# Recognition of a cupredoxin-like domain by a nanobody

A histidine flanked by two prolines marks one loop of the EfeO-type cupredoxin-like domain-containing protein from Bacteria candidate phyla. This protein, possibly represented here by a single domain, was the target for a 120-residue nanobody. All structures and effects on binding were computed rather than measured, and they may be mistaken.

Target sequence: MNNQEGTIIEISGFKYNPSQLTVKPGETITVINNDLVGHTLTNDSGLFDTGLISNKNKVTFTAPENPGEYPFHCTPHPFMKGALTVQ

Starting nanobody: EVQLVESGGGLVQAGGSLRLSCAASGFTFSLNSMYWYRQAPGKEREWVAAIIPGGETIYADSVKGRFTISRDNSKNTVYLQMNSLKPEDTAVYYCNVVILLPGGRFETYWGQGTQVTVSS

In silico complex, binder last:
């Protein structure tokens, strides 16, 4: 059983899993890329950006402190979309 | 210099089929994923399909089961077989590649597009 602590977003099949999630201010979020193609998790307004995450790699970022809705996408693949709700 | 040249578009009756080709040059074709997008009048360009190195294919829900992306590495060509065409498939179809560069950078290239018109 994989008991990774914290909030995890997995990328596979050119999709974020989950694509919609709610976190607390300042929460650490881990993004894992299971696709062979590199992806990013980039806030539409530029407030956070993982940079390119290669195959089998993972990165973390910190959720914004201000409550609100933070849509995100993959920069090289902008049809990949999600949203982070901070509350 | 990266070049992508689409061909195979045209006018077709609803229910018909069409095969698009994209001839690619200026990069190592076999090592890069290839993508098809389309843009209908007045709408944003939308992704249609992808094929990655090793041959896995991925489709937008609106075309799944009707369209097939394929590639021929010996001809540096990606194809889109479109079956059971509907009027809503009417669009300019674009071939696309995203080339990853050192330092986490990337470059995005598009072809000029080929028009597909599906009449009812």
């Amino acid at each position: 059983m994989n008991n990774q602590e914290g909030t995890i977003i997995e990328i596979s099949g050119f999709k974020y899993n989950p694509s919609q999630l709610t976190v607390k201010p300042g929460e650490t979020i881990t993004v894992i890329n299971n696709d062979l193609v590199g992806h990013t998790l980039t806030n539409d307004s530029g407030l956070f950006d993982t940079g390119l995450i290669s195959n089998k790699n993972k990165v973390t970022f910190t959720a914004p402190e201000n409550p609100g809705e933070y849509p995100f996408h993959c920069t090289p693949h902008p049809f990949m979309k999600g949203a982070l709700t901070v509350q | 210099e990266v070049q992508l040249v689409e061909s195979g578009g045209g006018l077709v009756q609803a229910g018909g089929s069409l095969r698009l080709s994209c001839a690619a040059s200026g990069f190592t074709f076999s090592l890069n994923s290839m993508y098809w997008y389309r843009q209908a009048p007045g709408k944003e360009r939308e992704w249609v399909a992808a094929i990655i190195p090793g041959g896995e294919t991925i489709y937008a829900d609106s075309v799944k089961g009707r369209f097939t992306i394929s590639r021929d590495n010996s001809k540096n060509t990606v194809y889109l077989q479109m079956n059971s065409l509907k009027p809503e498939d009417t669009a300019v179809y674009y071939c696309n590649v995203v080339i990853l560069l050192p330092g986490g950078r990337f470059e995005t290239y598009w072809g000029q597009g080929t028009q597909v018109t599906v009449s009812s």

Positions are counted sequentially along each chain, not by an antibody numbering scheme. Every mutation was in the nanobody. The starting design, the first running best, could not be placed reliably on the target.

## Trial 1

Changing A to I at position 50 (CDR2) and F to I at position 106 (CDR3) lowered predicted affinity. Both mutations introduced branched aliphatic side chains, one replacing a methyl group and the other a ring. With no reliable pose, contacts could not explain the decline.

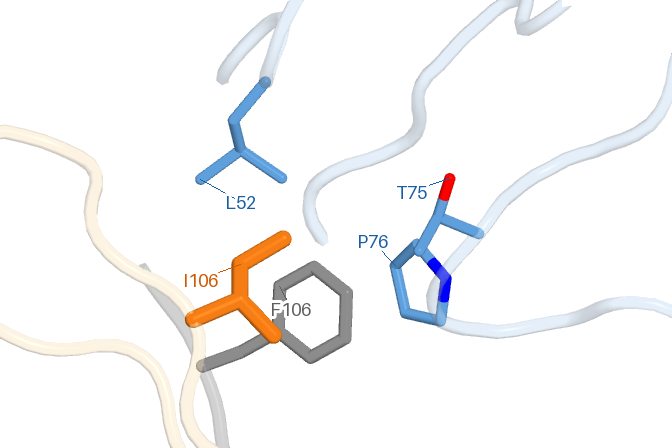
F to I at position 106 with target L52, T75 and P76, showing the old side chain in gray, the new in orange and target residues in blue. Throughout, dashed lines are the polar contacts of just the one model drawn; only those that persist from model to model count as bonds in the text.

## Trial 2

With S to L at position 33 (CDR1) and L to N at position 100 (CDR3), the nanobody was predicted to bind worse. One loop gained hydrophobic bulk and the other lost it, while the binding mode remained undefined.

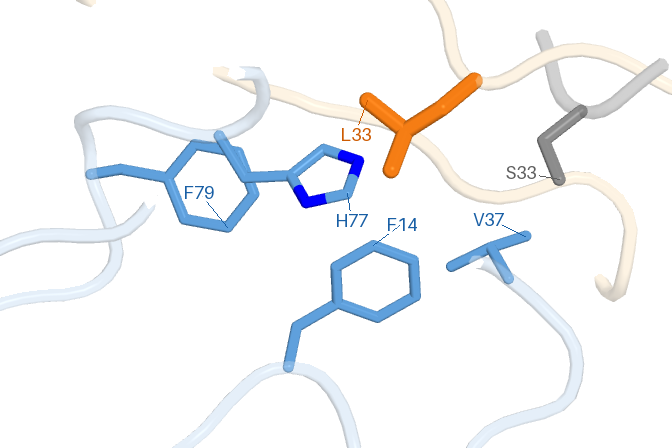
S to L at position 33 with target F14, V37, H77 and F79.

## Trial 3

Predicted affinity decreased with S to N at position 33 and L to F at position 100. Both side chains grew, but neither the amide nor the ring could be assigned a partner.

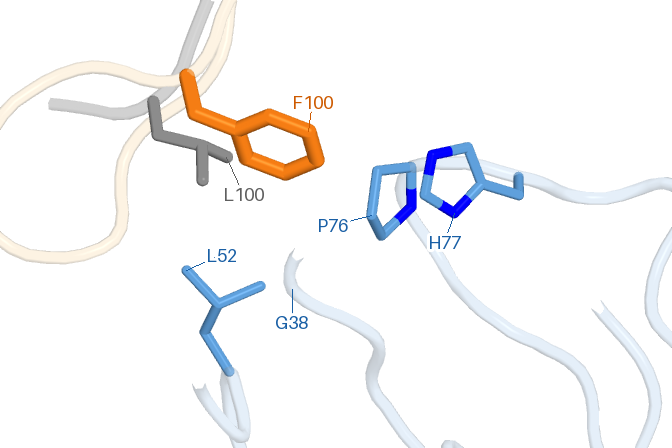
L to F at position 100 with target G38, L52, P76 and H77.

## Trial 4

Two CDR3 mutations, L to T at position 100 and F to L at position 106, left the nanobody predicted to bind worse. Both removed hydrophobic surface, though no dependable pose showed whether that mattered.

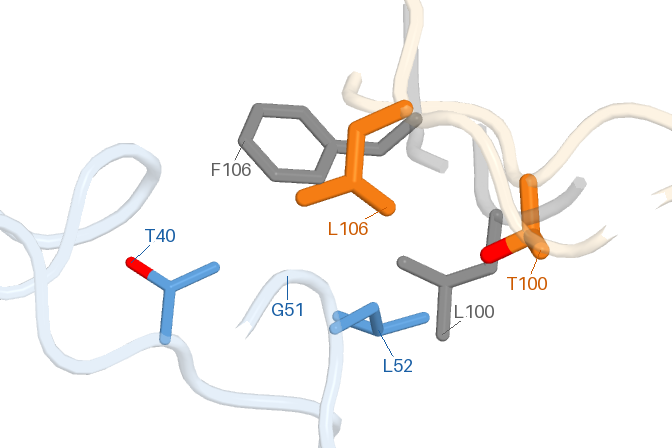
L to T at position 100 and F to L at position 106 with target T40, G51 and L52, the old binder overlaid on the new pose.

## Trial 5

After L to Y at position 31 (CDR1) and I to V at position 58 (CDR2), predicted affinity was about the same. Adding a phenol and trimming one carbon left the pose unresolved, and the starting design remained the running best.

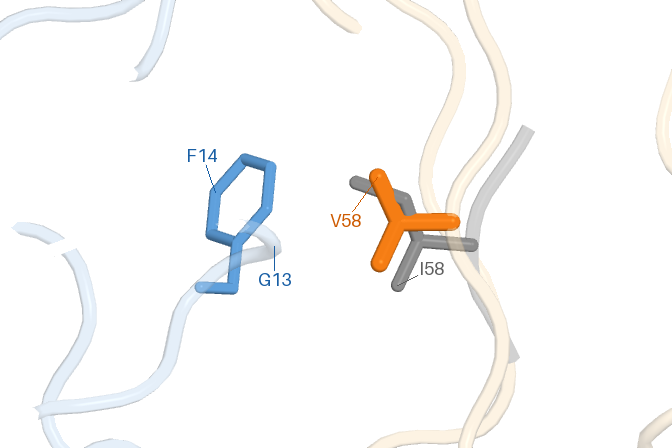
I to V at position 58 with target G13 and F14.

## Trial 6

In CDR1, S to T at position 33 and Y to K at position 35 made predicted affinity fall. A flexible, positively charged side chain replaced a ring, but the placement was too uncertain to reveal a cause.

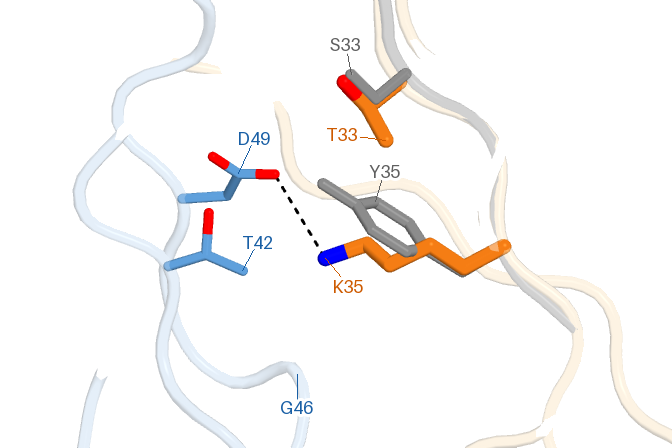
S to T at position 33 and Y to K at position 35 with target T42, G46 and D49, the old binder overlaid on the new pose.

## Trial 7

The variant with L to F at position 100 and F to L at position 106 was predicted to bind worse. The swap preserved the composition of CDR3 while moving its ring, and gave no trustworthy contacts.

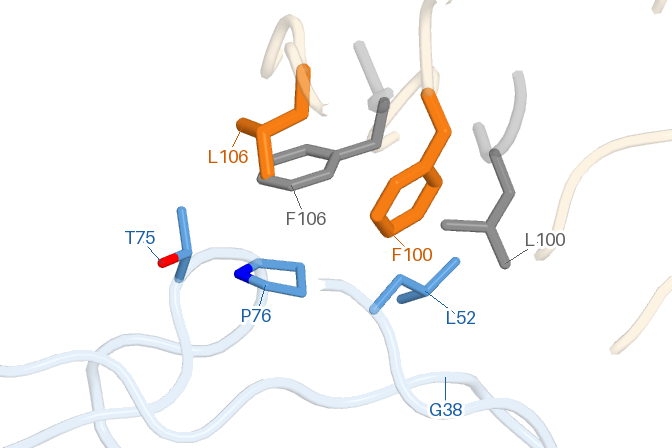
L to F at position 100 and F to L at position 106 with target G38, L52, T75 and P76.

## Trial 8

Combining I to M at position 52 (CDR2) with F to S at position 106 decreased predicted affinity. The pose stayed uncertain. Every variant so far that had removed the ring at 106 had fared worse, although each carried a second mutation.

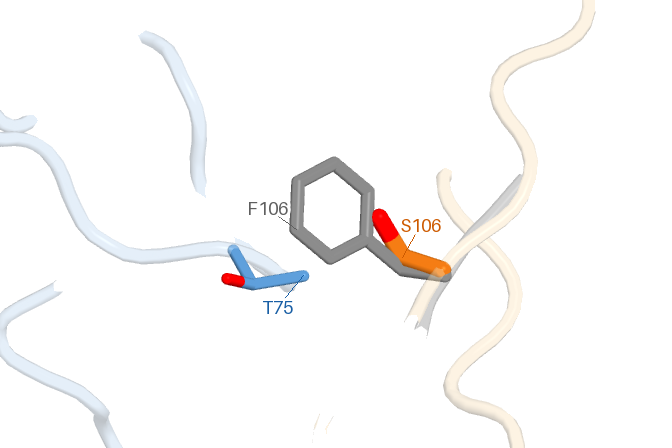
F to S at position 106 with target T75, the old binder overlaid on the new pose.

## Trial 9

With I to Y at position 52 and I to V at position 58, the nanobody was predicted to bind better. A credible pose appeared for the first time. Nanobody Y52 lay against target F14, D35, L36 and V37 and hydrogen-bonded to D35, while nanobody V58 rested on target F14.

Tyrosine plausibly suited this patch because it offered a ring to the hydrophobic side chains and a hydroxyl to the aspartate. V58 had brought no gain alongside a different partner in trial 5, but neither mutation was tested alone. Both entered the running best.

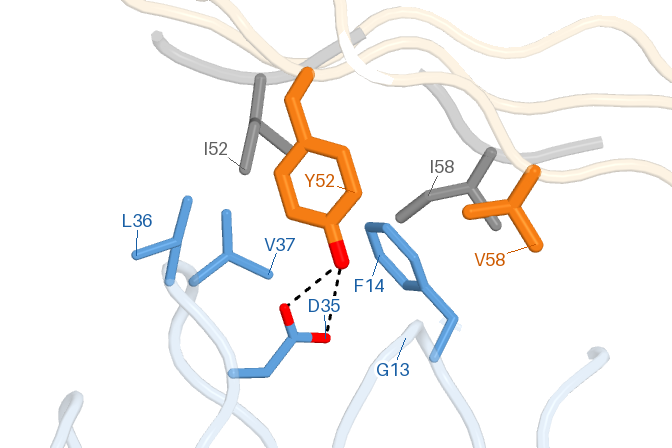
I to Y at position 52 and I to V at position 58 with target G13, F14, D35, L36 and V37.

## Trial 10

The modelled interface improved with R to L at position 105 and F to W at position 106, both in CDR3. Nanobody F106 had covered target T75 and P76. The larger indole kept those contacts and also reached target T40 and L52, suggesting that this surface had room for a broader ring.

Position 105 made no persistent contact with either side chain, and nanobody V58 lost its packing against target F14. Both mutations were carried forward.

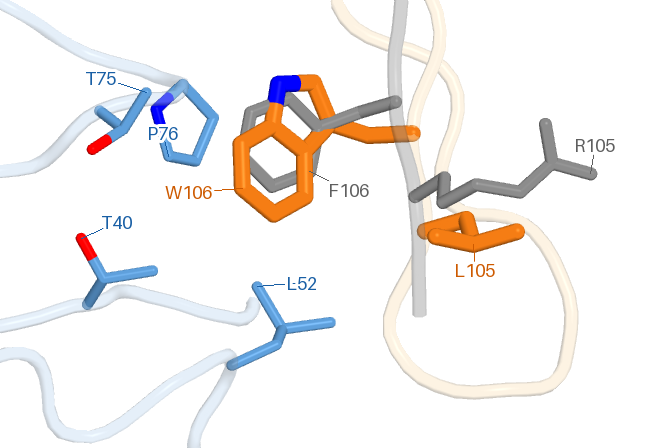
R to L at position 105 and F to W at position 106 with target T40, L52, T75 and P76.

## Trial 11

Predicted affinity fell sharply with V to S at position 58 and W to L at position 106. Nanobody V58 had only grazed target G13 and F14, whereas W106 had spanned target T40, L52, T75 and P76. The variant had no reliable pose. Leucine may have been too small for that surface, though the serine could also have contributed.

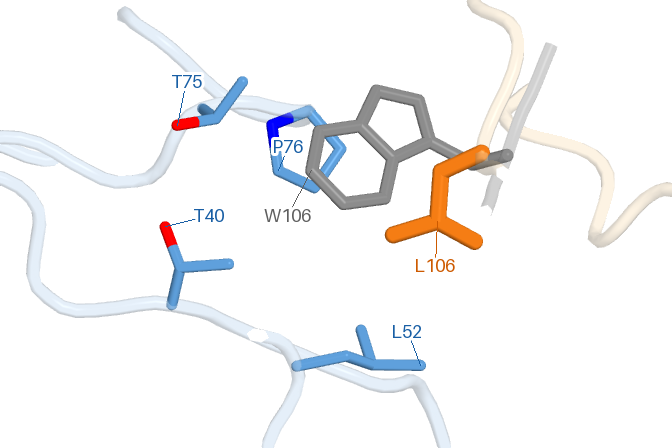
W to L at position 106 with target T40, L52, T75 and P76.

## Trial 12

A nanobody bearing Y to E at position 52 and V to I at position 98 (CDR3) was predicted to bind far worse. Its placement became uncertain. Previously, Y52 had packed against target F14, D35 and L36 with a hydrogen bond to D35, and V98 had met target P76. Glutamate removed the ring and may have brought a repelling charge near D35, but its effect was not separated from that of the isoleucine.

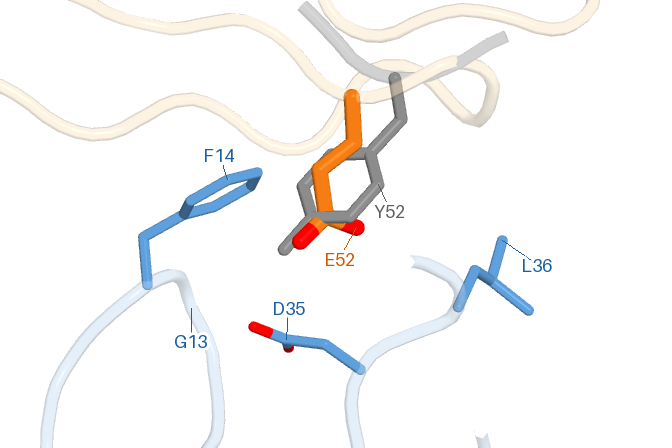
Y to E at position 52 with target G13, F14, D35 and L36.

## Trial 13

On changing Y to N at position 35 and G to V at position 104 (CDR3), the modelled interface deteriorated severely. No dependable pose remained. Nanobody Y35 had lain against target F14 and H77 and hydrogen-bonded to H77, while G104 had brushed target L52. Asparagine may have supplied too little hydrophobic surface, or valine may have restricted the CDR3 backbone.

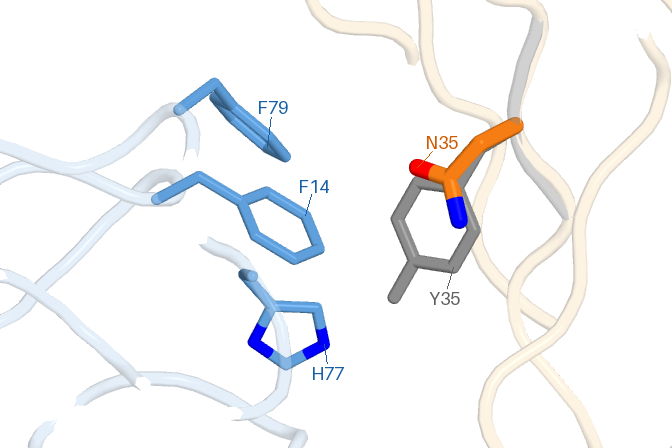
Y to N at position 35 with target F14, H77 and F79, the variant overlaid on the earlier design's pose.

## Trial 14

Predicted affinity rose with S to A at position 33 and Y to L at position 35. Position 33 remained marginal, keeping a light touch on target V37 and losing one on F14. Nanobody L35 gave up the tyrosine's packing and hydrogen bond with target H77, and instead nestled against target F14 and F79. Nanobody V58 also gained packing against target G13.

The bond to H77 was thus dispensable in this pairing. Together with the lysine and asparagine variants, the result suggested a preference for hydrophobic character at 35. This design became the running best.

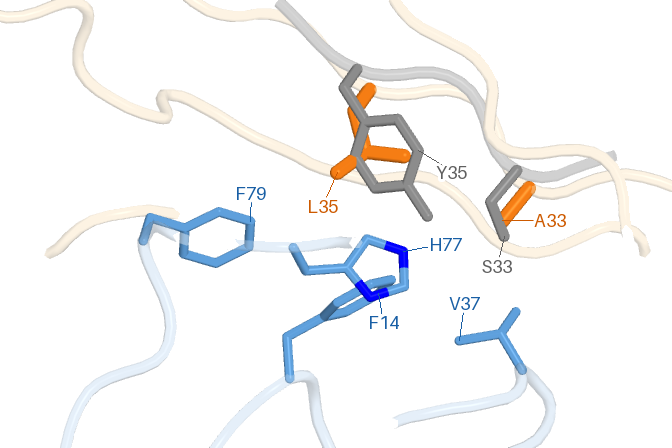
S to A at position 33 and Y to L at position 35 with target F14, V37, H77 and F79.

## Trial 15

Introducing L to E at position 100 and G to S at position 104 increased predicted affinity. Nanobody L100 had packed against target L52. Glutamate preserved that contact and added a hydrogen bond to the backbone of target G38. S104, like the glycine, only skimmed target L52.

Glutamate may have fitted because its methylenes could pack while its carboxylate reached the backbone. The shorter asparagine and threonine lacked that reach, though they had been tried in a different background. Both mutations were retained, their separate contributions unknown.

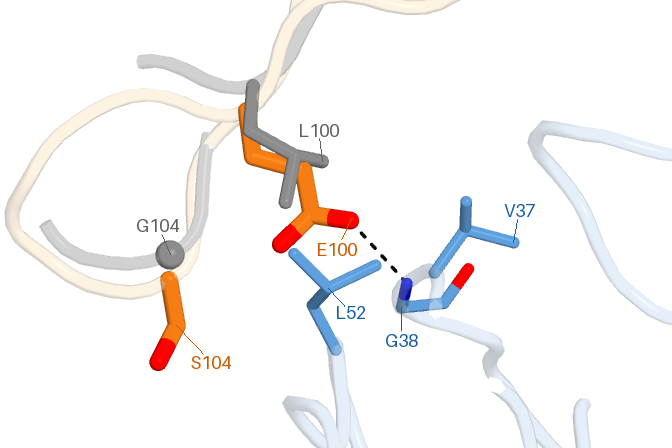
L to E at position 100 and G to S at position 104 with target V37, G38 and L52.

## Trial 16

With V to I at position 98 and W to F at position 106, the modelled interface deteriorated. Nanobody I98 added target H77 to the valine's contact with P76. F106 kept target L52, T75 and P76 but no longer reached T40. Elsewhere, nanobody S104 gained packing and a backbone hydrogen bond with target L52, and V58 lost its packing on target G13.

The new contacts did not yield a net gain, perhaps because the smaller ring covered less surface or isoleucine fitted less comfortably. The running best was unchanged.

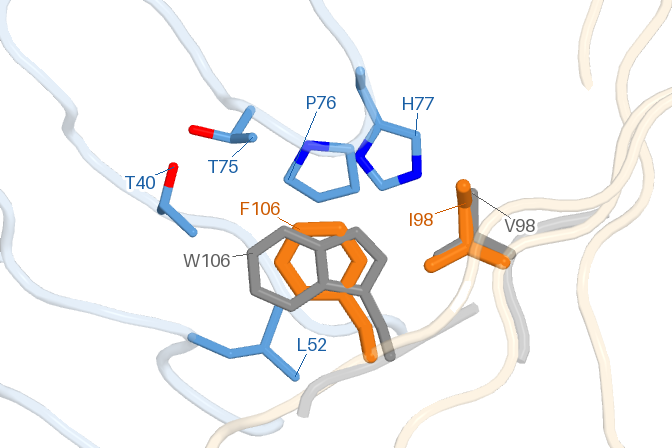
V to I at position 98 and W to F at position 106 with target T40, L52, T75, P76 and H77.

## What the target asked of a binder

The best design overall came from trial 15 and carried A33, L35, Y52, V58, E100, S104, L105 and W106. It had a confidently modelled interface and was predicted to bind far better than the start.

Final nanobody: EVQLVESGGGLVQAGGSLRLSCAASGFTFSLNAMLWYRQAPGKEREWVAAIYPGGETVYADSVKGRFTISRDNSKNTVYLQMNSLKPEDTAVYYCNVVIELPGSLWETYWGQGTQVTVSS

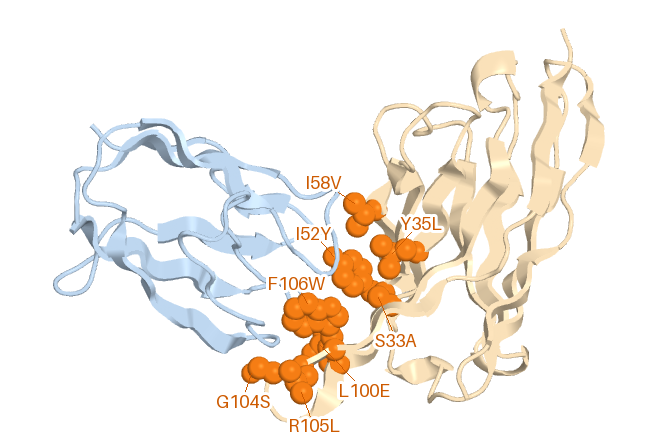
The final complex, with the target in pale blue, the nanobody in pale orange and side chains that differ from the start as orange spheres.

The predictions favored two aromatic anchors on the target's loops. Tyrosine at nanobody position 52 covered target F14, D35 and L36 and hydrogen-bonded to D35, while tryptophan at 106 spanned target T40, L52, T75 and P76. They also favored glutamate at 100, which combined packing on target L52 with a bond to the G38 backbone.

Hydrophobic contacts completed the interface. Nanobody L35 joined framework residues Y37 and W47 around target F79, and the compact nanobody residues A50, V58 and V98 met target F14, G13 and P76, respectively.

The predictions disfavored variants with a smaller side chain at 106, glutamate at 52, lysine or asparagine at 35, or isoleucine at 98. Because every mutation was made in a pair, these preferences remained inferences.